Client: The target is a maleylpyruvate isomerase family mycothiol-dependent enzyme from Arthrobacter.

Target sequence: MIEHLIREVSAGLAVAGEDLKATVKGIDDSSFGEPTALPGWSRAHVVAHAEGISRAMQRQVEHATQGNLIELYDGGYEGRVQAIEARAQRPAAEQKEALVAAVDAAVGAFENARDQWEAKVSFRNGTVYDAALALWRELVIHASDLDAGTTTRDWSDRFCHYLIDFLAARVPQGTVLKLQPMGEEAITVQAPGSDDTSEAAHTVVVTGALQDIAAWLAGREPVGGLEATDAAEDADTVDLPELGPWPAAVSPQ

Starting minibinder: RRRRRWRREREEAEEALEELKERYGAVELYEIFASMSYDELMEEFGEDPPFRIAIKAVFKYGIF

Computed backbone of the complex, before any changes:
């Protein structure tokens, strides 16, 4: 059971790594300083972050296989911020080379340790498997955040289904989302621990392409349109609900 | 119409982050966001509109 999930995530990491590297290599050096949809982050910042998280996850895996728990970032959160700014200031060619090396090393570290994905890491008090899922999200989503030929429509169906399940935590209390991806069965999501059988529970049906639904749940503007309707009155179009925070945005460390 | 909402939200978030960086500096601002949960940040700073907007934006994208 778990072994096929490990193979699936490992394959997803390898593909995501290749896709991010190709996207970054395709960016003109002169445009590395251009802004992205992420407030306050240029392409250089996105690449610097992707390098940093890849190196951090490589260290997590390598220490976990030795039975050691370490901080996610050298120097804690202050170290993370300083590294992103420093890395983003380097020439674009240097940033590209560093990204490629960091992604290759991280993906390789997870592959080399695939028999030990149950080992503990400090990241969210989880396992190597949880760190692999986190890296998979980082590599896939930031490839599209670069706005350099890769979009959220390029996300695989498998990644979108995983992401929808992970981001169910963003659904506000008292709301149930019935996601209706085109050509698929509906997916019902609500915040974990929402066992509210209250009559105040509110169902919103969200219809669109699978990738657009996943992008919206991730806080990214969908490429295609989404339609939201109130399930209590089938004809009523409503606004998409405001979502809560990403579940992994801040570690309590 | 929906494209205008996304653009407007991004622009508001950028303005809020710029104002907060003026108040705290980029490193200290990041340390504040990194040291507290979403609920703690909203409780401590959510009455301040630039802070509320910035907190929502940071946690919307999952970049911390």
């Amino acid at each position: 059971m778990i072994e096929h999930l490990i193979r699936e995530v490992s394959a997803g990491l390898a593909v995501a790594g290749e896709d991010l590297k190709a996207t970054v290599k395709g960016i003109d050096d002169s445009s590395f300083g251009e802004p992205t949809a992420l407030p306050g982050w240029s392409r250089a910042h996105v690449v610097a972050h992707a390098e940093g998280i890849s190196r951090a996850m490589q260290r997590q895996v390598e220490h976990a296989t030795q039975g050691n728990l370490i901080e996610l970032y050298d120097g804690g959160y202050e170290g993370r911020v300083q590294a992103i700014e420093a890395r983003a200031q380097r020439p674009a060619a240097e940033q590209k080379e560093a990204l490629v090396a960091a992604v290759d090393a991280a993906v390789g570290a997870f592959e080399n340790a695939r028999d030990q994905w149950e080992a503990k890491v400090s990241f969210r008090n989880g396992t190597v498997y949880d760190a692999a899922l986190a890296l998979w999200r980082e590599l896939v989503i930031h490839a599209s955040d670069l706005d350099a030929g890769t979009t959220t429509r390029d996300w695989s169906d498998r990644f979108c289904h995983y992401l929808i399940d992970f981001l169910a935590a963003r659904v506000p209390q008292g709301t149930v989302l019935k996601l209706q991806p085109m050509g698929e069965e509906a997916i019902t999501v609500q915040a974990p621990g929402s066992d509210d059988t209250s009559e105040a529970a509110h169902t919103v049906v969200v219809t669109g392409a699978l990738q657009d639904i996943a992008a919206w749940l991730a806080g990214r503007e969908p490429v295609g349109g989404l339609e939201a309707t109130d399930a209590a009155e089938d004809a009523d179009t409503v606004d998409l609900p405001e979502l809560g925070p990403w579940p992994a945005a801040v570690s309590p460390q | 119409r929906r494209r205008r909402r996304w653009r407007r939200e991004r622009e508001e978030a950028e303005e809020a982050l710029e104002e907060l960086k003026e108040r705290y500096g980029a490193v200290e601002l990041y340390e504040i966001f990194a040291s507290m949960s979403y609920d703690e940040l909203m409780e401590e700073f959510g009455e301040d509109p630039p802070f509320r907007i910035a907190i929502k934006a940071v946690f919307k994208y999952g970049i911390f």

Consultant: Every structure and binding effect discussed here is calculated, with none measured.

Client: How does the binder mutant W6F+K60N fare?

Consultant: Computed binding goes up, and it becomes the reference. In the first helix, F6 keeps tryptophan's contacts with target E221 and P222 but leaves G219 and R220. In the fourth, the shorter N60 hydrogen-bonds to target R170 and the backbone of G219, which lysine only leaned against. The binder also resettles, and its R3 gains a salt bridge to target E221. The new polar bonds may explain the gain, though either mutation could contribute.

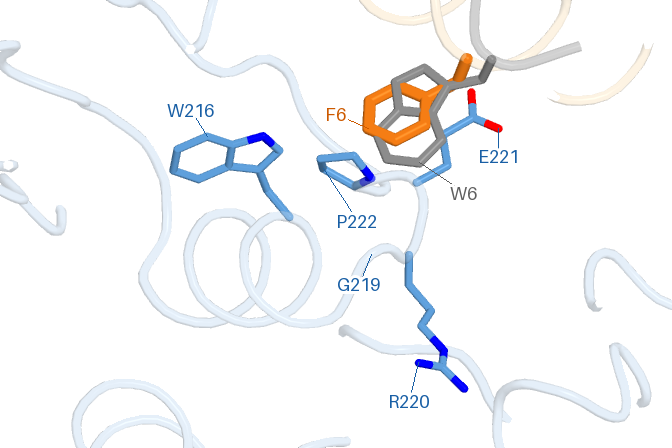
W6F beside target G219, R220, E221 and P222, with the old side chain gray, the new one orange and target residues blue. These views use one predicted model apiece and draw its polar contacts as dashes; the text goes by what most predictions agree on, which may be fewer bonds.

Client: What about F6L+Y38D?

Consultant: It ranks far lower, and the prediction cannot place the binder reliably. In the reference, F6 rests against target P222 and Y38, in the third helix, against target P245. Aromatic rings stack well on proline, so losing both plausibly costs support, but their shares are unknown.

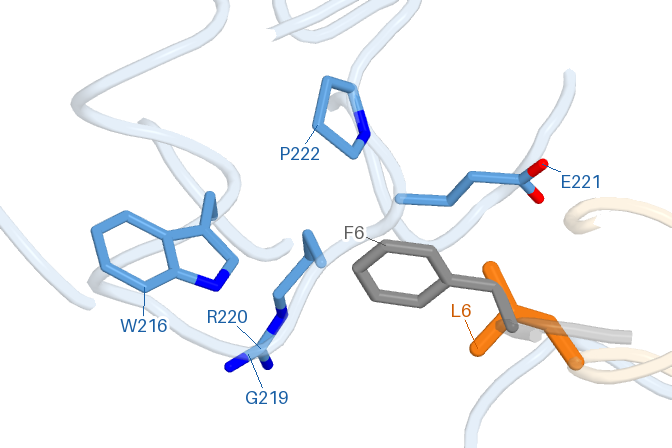
F6L with target W216, G219, R220, E221 and P222.

Client: And R3E+N60K?

Consultant: This mutant comes out behind in the prediction. E3 replaces the salt bridge to target E221 with two negative charges side by side. K60 holds target R170 and W246 through its backbone, but lacks asparagine's side-chain bonds to R170 and G219. The binder shifts too, and either mutation could be responsible.

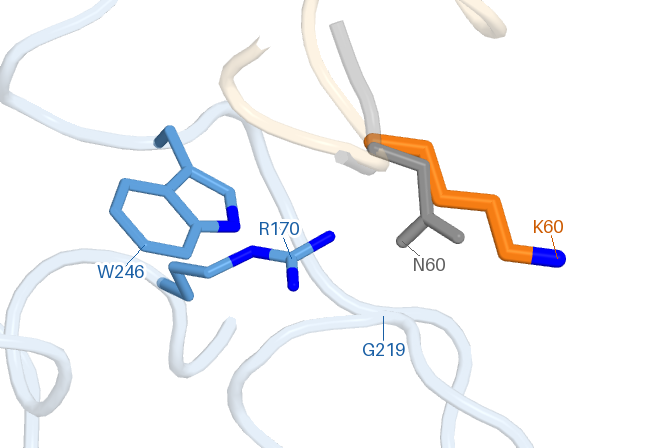
N60K among target R170, G219 and W246.

Client: What happens with R3W+Y61D?

Consultant: Computed binding holds about level, so the reference stays. W3 gives up the salt bridge but spreads across target E221, P222, G225, L226 and L240, and bonds to the backbone of G224. In the fourth helix, D61 retains the L38 contact and backbone bond to R220 on the target, but loses tyrosine's reach to P39 and G219. A gain at one site may offset a loss at the other.

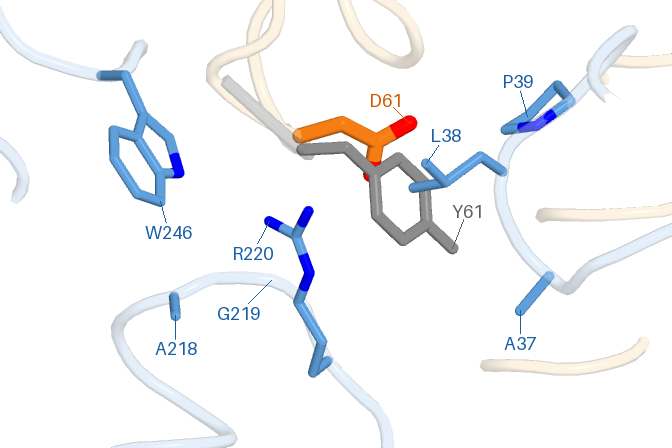
Y61D near target L38, P39, G219 and R220.

Client: How does L17H compare?

Consultant: The modelled interface deteriorates. Leucine, in the first helix, lies against target P39, while histidine touches both P39 and G40. The extra contact does not account for the drop; perhaps this proline surface prefers a less polar partner.

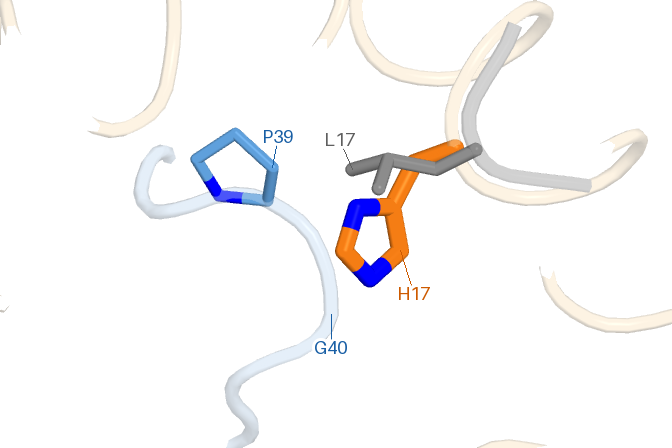
L17H next to target P39 and G40.

Client: What does F59M+N60W do?

Consultant: Computed binding goes down sharply, with no dependable bound arrangement left. In the reference, F59 covers target P245 and bonds backbone to backbone with W246, while N60 bonds to R170 and G219. Methionine lacks the ring, and tryptophan may be too bulky for asparagine's place. Neither can be blamed individually.

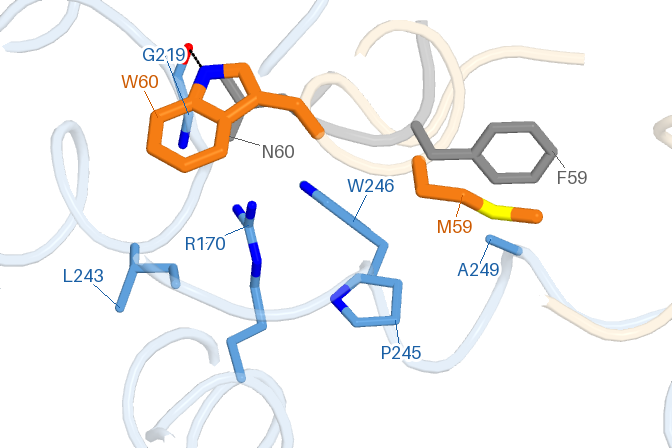
F59M+N60W with target R170, G219, P245 and W246.

Client: What about F6Y?

Consultant: It ranks about the same and is not kept. Tyrosine meets target E221 and P222 just as phenylalanine does, with a few contacts reshuffled elsewhere. The ring appears to do the work, and the hydroxyl adds nothing evident.

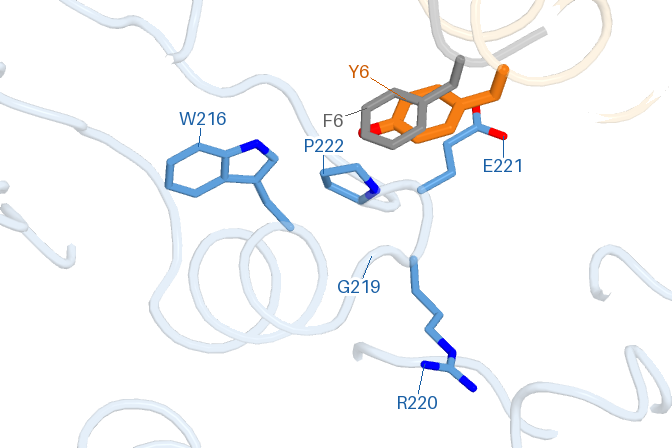
F6Y alongside target E221 and P222.

Client: And L17E?

Consultant: That falls far behind in the prediction. Where leucine sat against target P39, glutamate only grazes P39 and G40. Binder Y30, K56 and I63 also lose their bonds to target P39, E242 and R80, respectively. As with histidine, polarity seems unwelcome here, and a full charge more so.

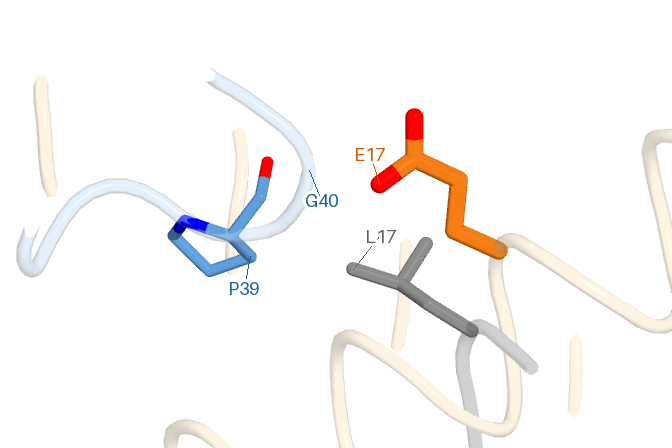
L17E by target P39 and G40.

Client: How does L17F+E31T turn out?

Consultant: The modelled interface improves, making this the reference. F17 keeps the contact with target P39, now through a nonpolar ring. In the second helix, T31 still touches target E78 but removes glutamate's like charge beside it. Binder V27, S35 and F64 gain contacts with target V81, Y77 and W41, respectively. Both mutations make chemical sense, and neither is tested alone.

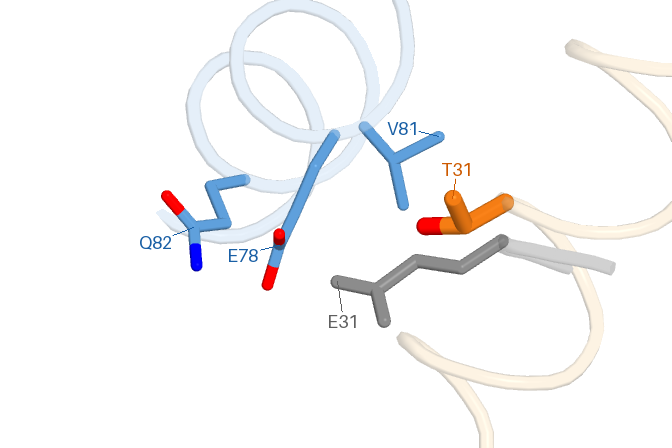
E31T facing target E78, V81 and Q82.

Client: What is the result for R3H+F59L?

Consultant: It ranks lower. R3 binds target E221 and the backbone of V223, whereas the shorter, mostly neutral histidine scarcely reaches E221 and P222. L59 still touches target P245, but the backbone bond to W246 disappears. Binder R2 also lets go of target L226, V238 and L240, so the cost may come from several places.

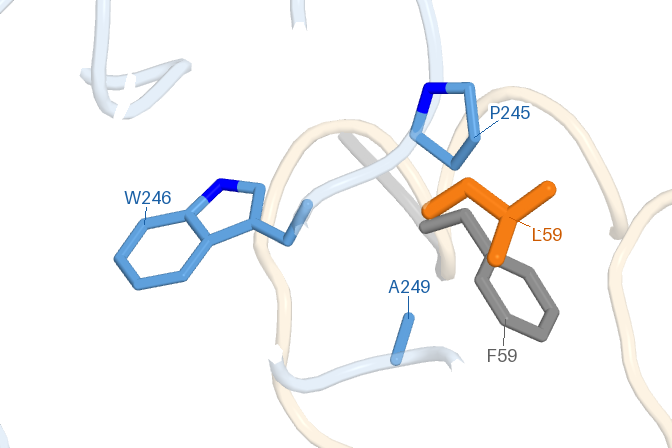
F59L near target P245, W246 and A249.

Client: What about I63M?

Consultant: Computed binding goes up, and the mutation joins the reference. Isoleucine, in the binder's terminal loop, touches target L38 and W41. Methionine keeps both and adds P39, while binder Y61 gains target A37. A backbone bond to target R80 is lost, but the longer, flexible side chain probably fits this hydrophobic patch better.

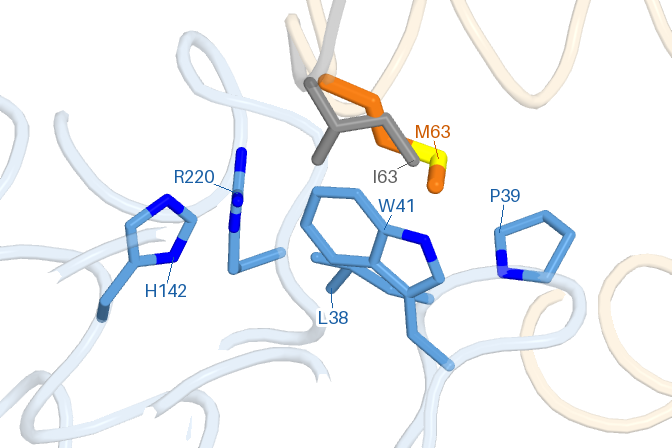
I63M among target L38, P39 and W41.

Client: And G62V?

Consultant: The mutant comes out behind in the prediction. Glycine, in the same loop, just brushes target W246, and valine makes fuller contact. However, binder N60 loses its backbone bond to target R170, and binder Y30 its bond to P39. The loop may need glycine's small size or backbone freedom.

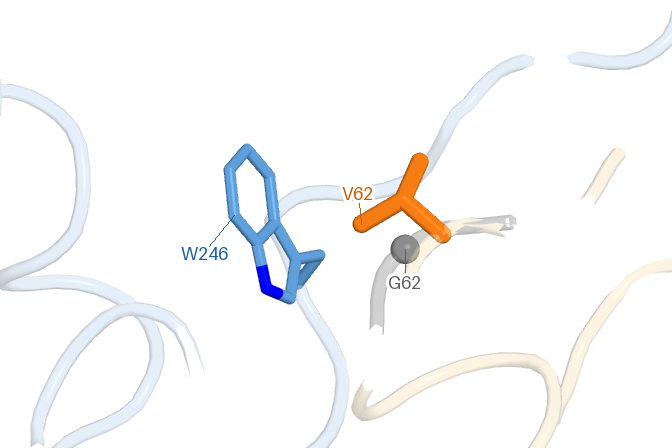
G62V beside target W246.

Client: How does F6R+F59W fare?

Consultant: Computed binding goes down. R6 touches target E221 without forming a salt bridge and loses phenylalanine's contact with P222. W59 preserves the interactions with target P245 and W246 and adds A248. Binder R10 also loses its bond to target T36. Removing the ring at position 6 is a plausible cause, though tryptophan could contribute.

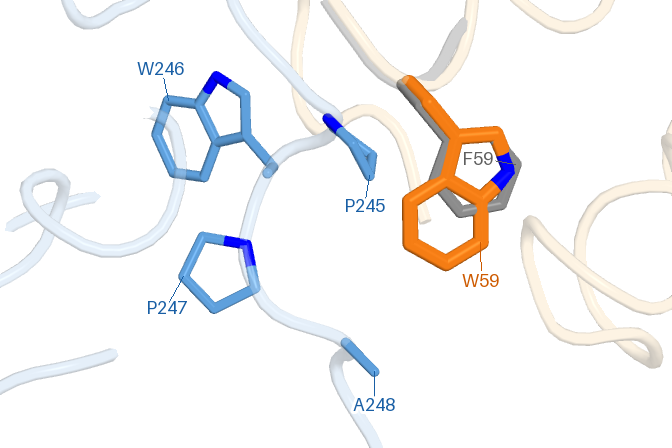
F59W with target P245, W246 and A248.

Client: What does V27I+M36R give?

Consultant: The ranking hardly moves, and neither is kept. In the second helix, I27 extends valine's contact with target V81 to Q82 and E85, while binder R2 and T31 lose contacts elsewhere. Loop position 36 has no lasting hold on the target with either side chain.

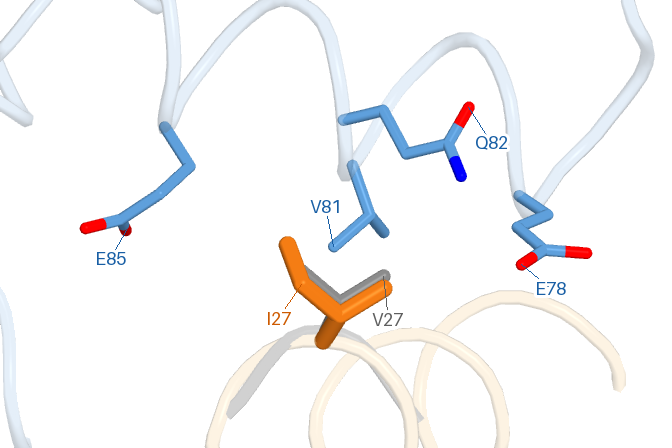
V27I near target V81, Q82 and E85.

Client: And Y30F?

Consultant: It comes out about even in the prediction, so tyrosine stays. Phenylalanine cannot make the hydroxyl's bonds to the backbone of target P39 and G40, but it still nestles against W41 and V81 and now G40. The ring's packing seems to matter more than those bonds.

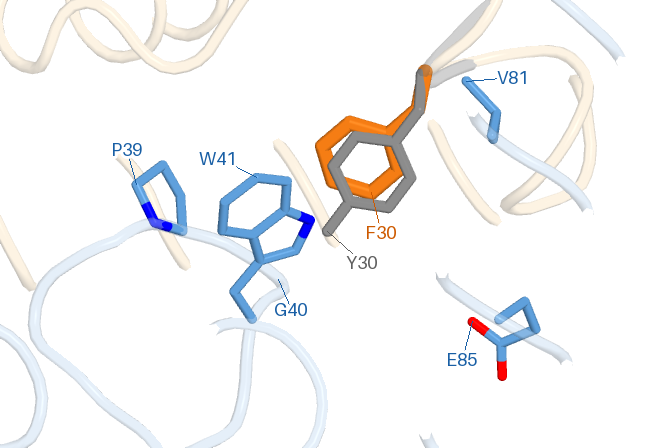
Y30F among target P39, G40, W41 and V81.

Client: What about R3K?

Consultant: Computed binding is essentially unchanged, and arginine stays. Lysine preserves the salt bridge to target E221 but drops the bond to the backbone of V223, which suggests that bond is dispensable.

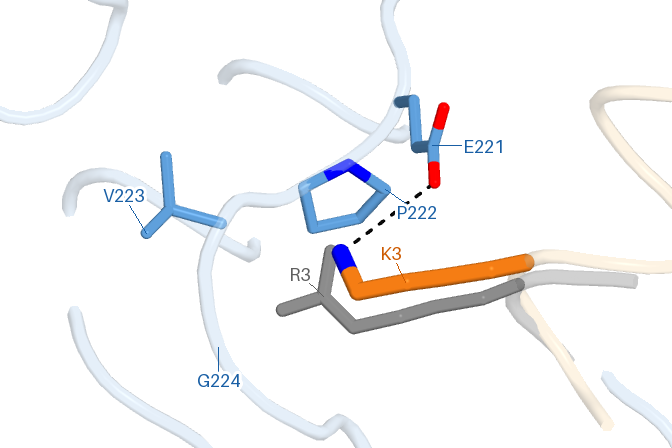
R3K next to target E221, P222 and V223.

Client: How does E9R+E40Q compare?

Consultant: It ranks about level and is not carried forward. In the first helix, E9 has no persistent target contact, whereas R9 forms a salt bridge with target E242. Position 40, in the third helix, stays out of the interface either way. Binder K56 already pairs with E242, which may limit the value of another partner.

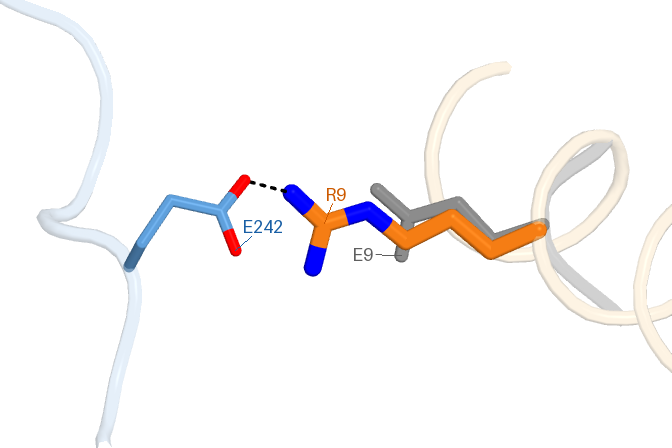
E9R with target E242.

Client: Which design is best overall?

Consultant: The one carrying W6F+L17F+E31T+K60N+I63M. It ranks far higher than the start, and its interface is predicted with confidence.

Final sequence: RRRRRFRREREEAEEAFEELKERYGAVELYTIFASMSYDELMEEFGEDPPFRIAIKAVFNYGMF

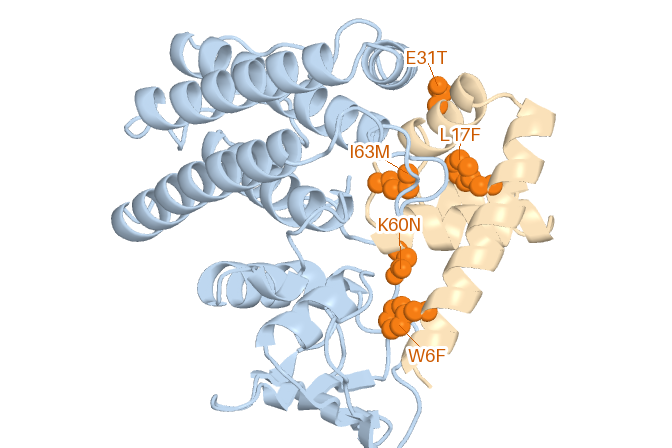
The whole final complex, with the target pale blue, the binder pale orange and side chains that differ from the start as orange spheres.

Client: So what does this target want from a binder?

Consultant: The predictions favor nonpolar cover over its proline-rich loops. The clearest evidence is around target L38, P39 and W41: a hydrophobic residue at binder position 17, methionine at 63, and tyrosine or phenylalanine at 30. They also favor phenylalanine or tyrosine at 6 against target P222. Binder F59 and Y38 cover target P245, though they only change in paired mutants.

Paired mutants likewise point to asparagine at binder 60, bonding to target R170 and G219, and a neutral residue at 31 beside target E78. Arginine or lysine at 3 suits target E221, although tryptophan is tolerated there together with Y61D.

The predictions argue against histidine or glutamate at binder 17 and valine in place of G62. Less certainly, they disfavor acids facing target E78 or E221, a bulky residue at binder 60, and removing the rings that meet the target's prolines. Extra contacts alone, as at binder 9 and 27, bring no clear predicted gain.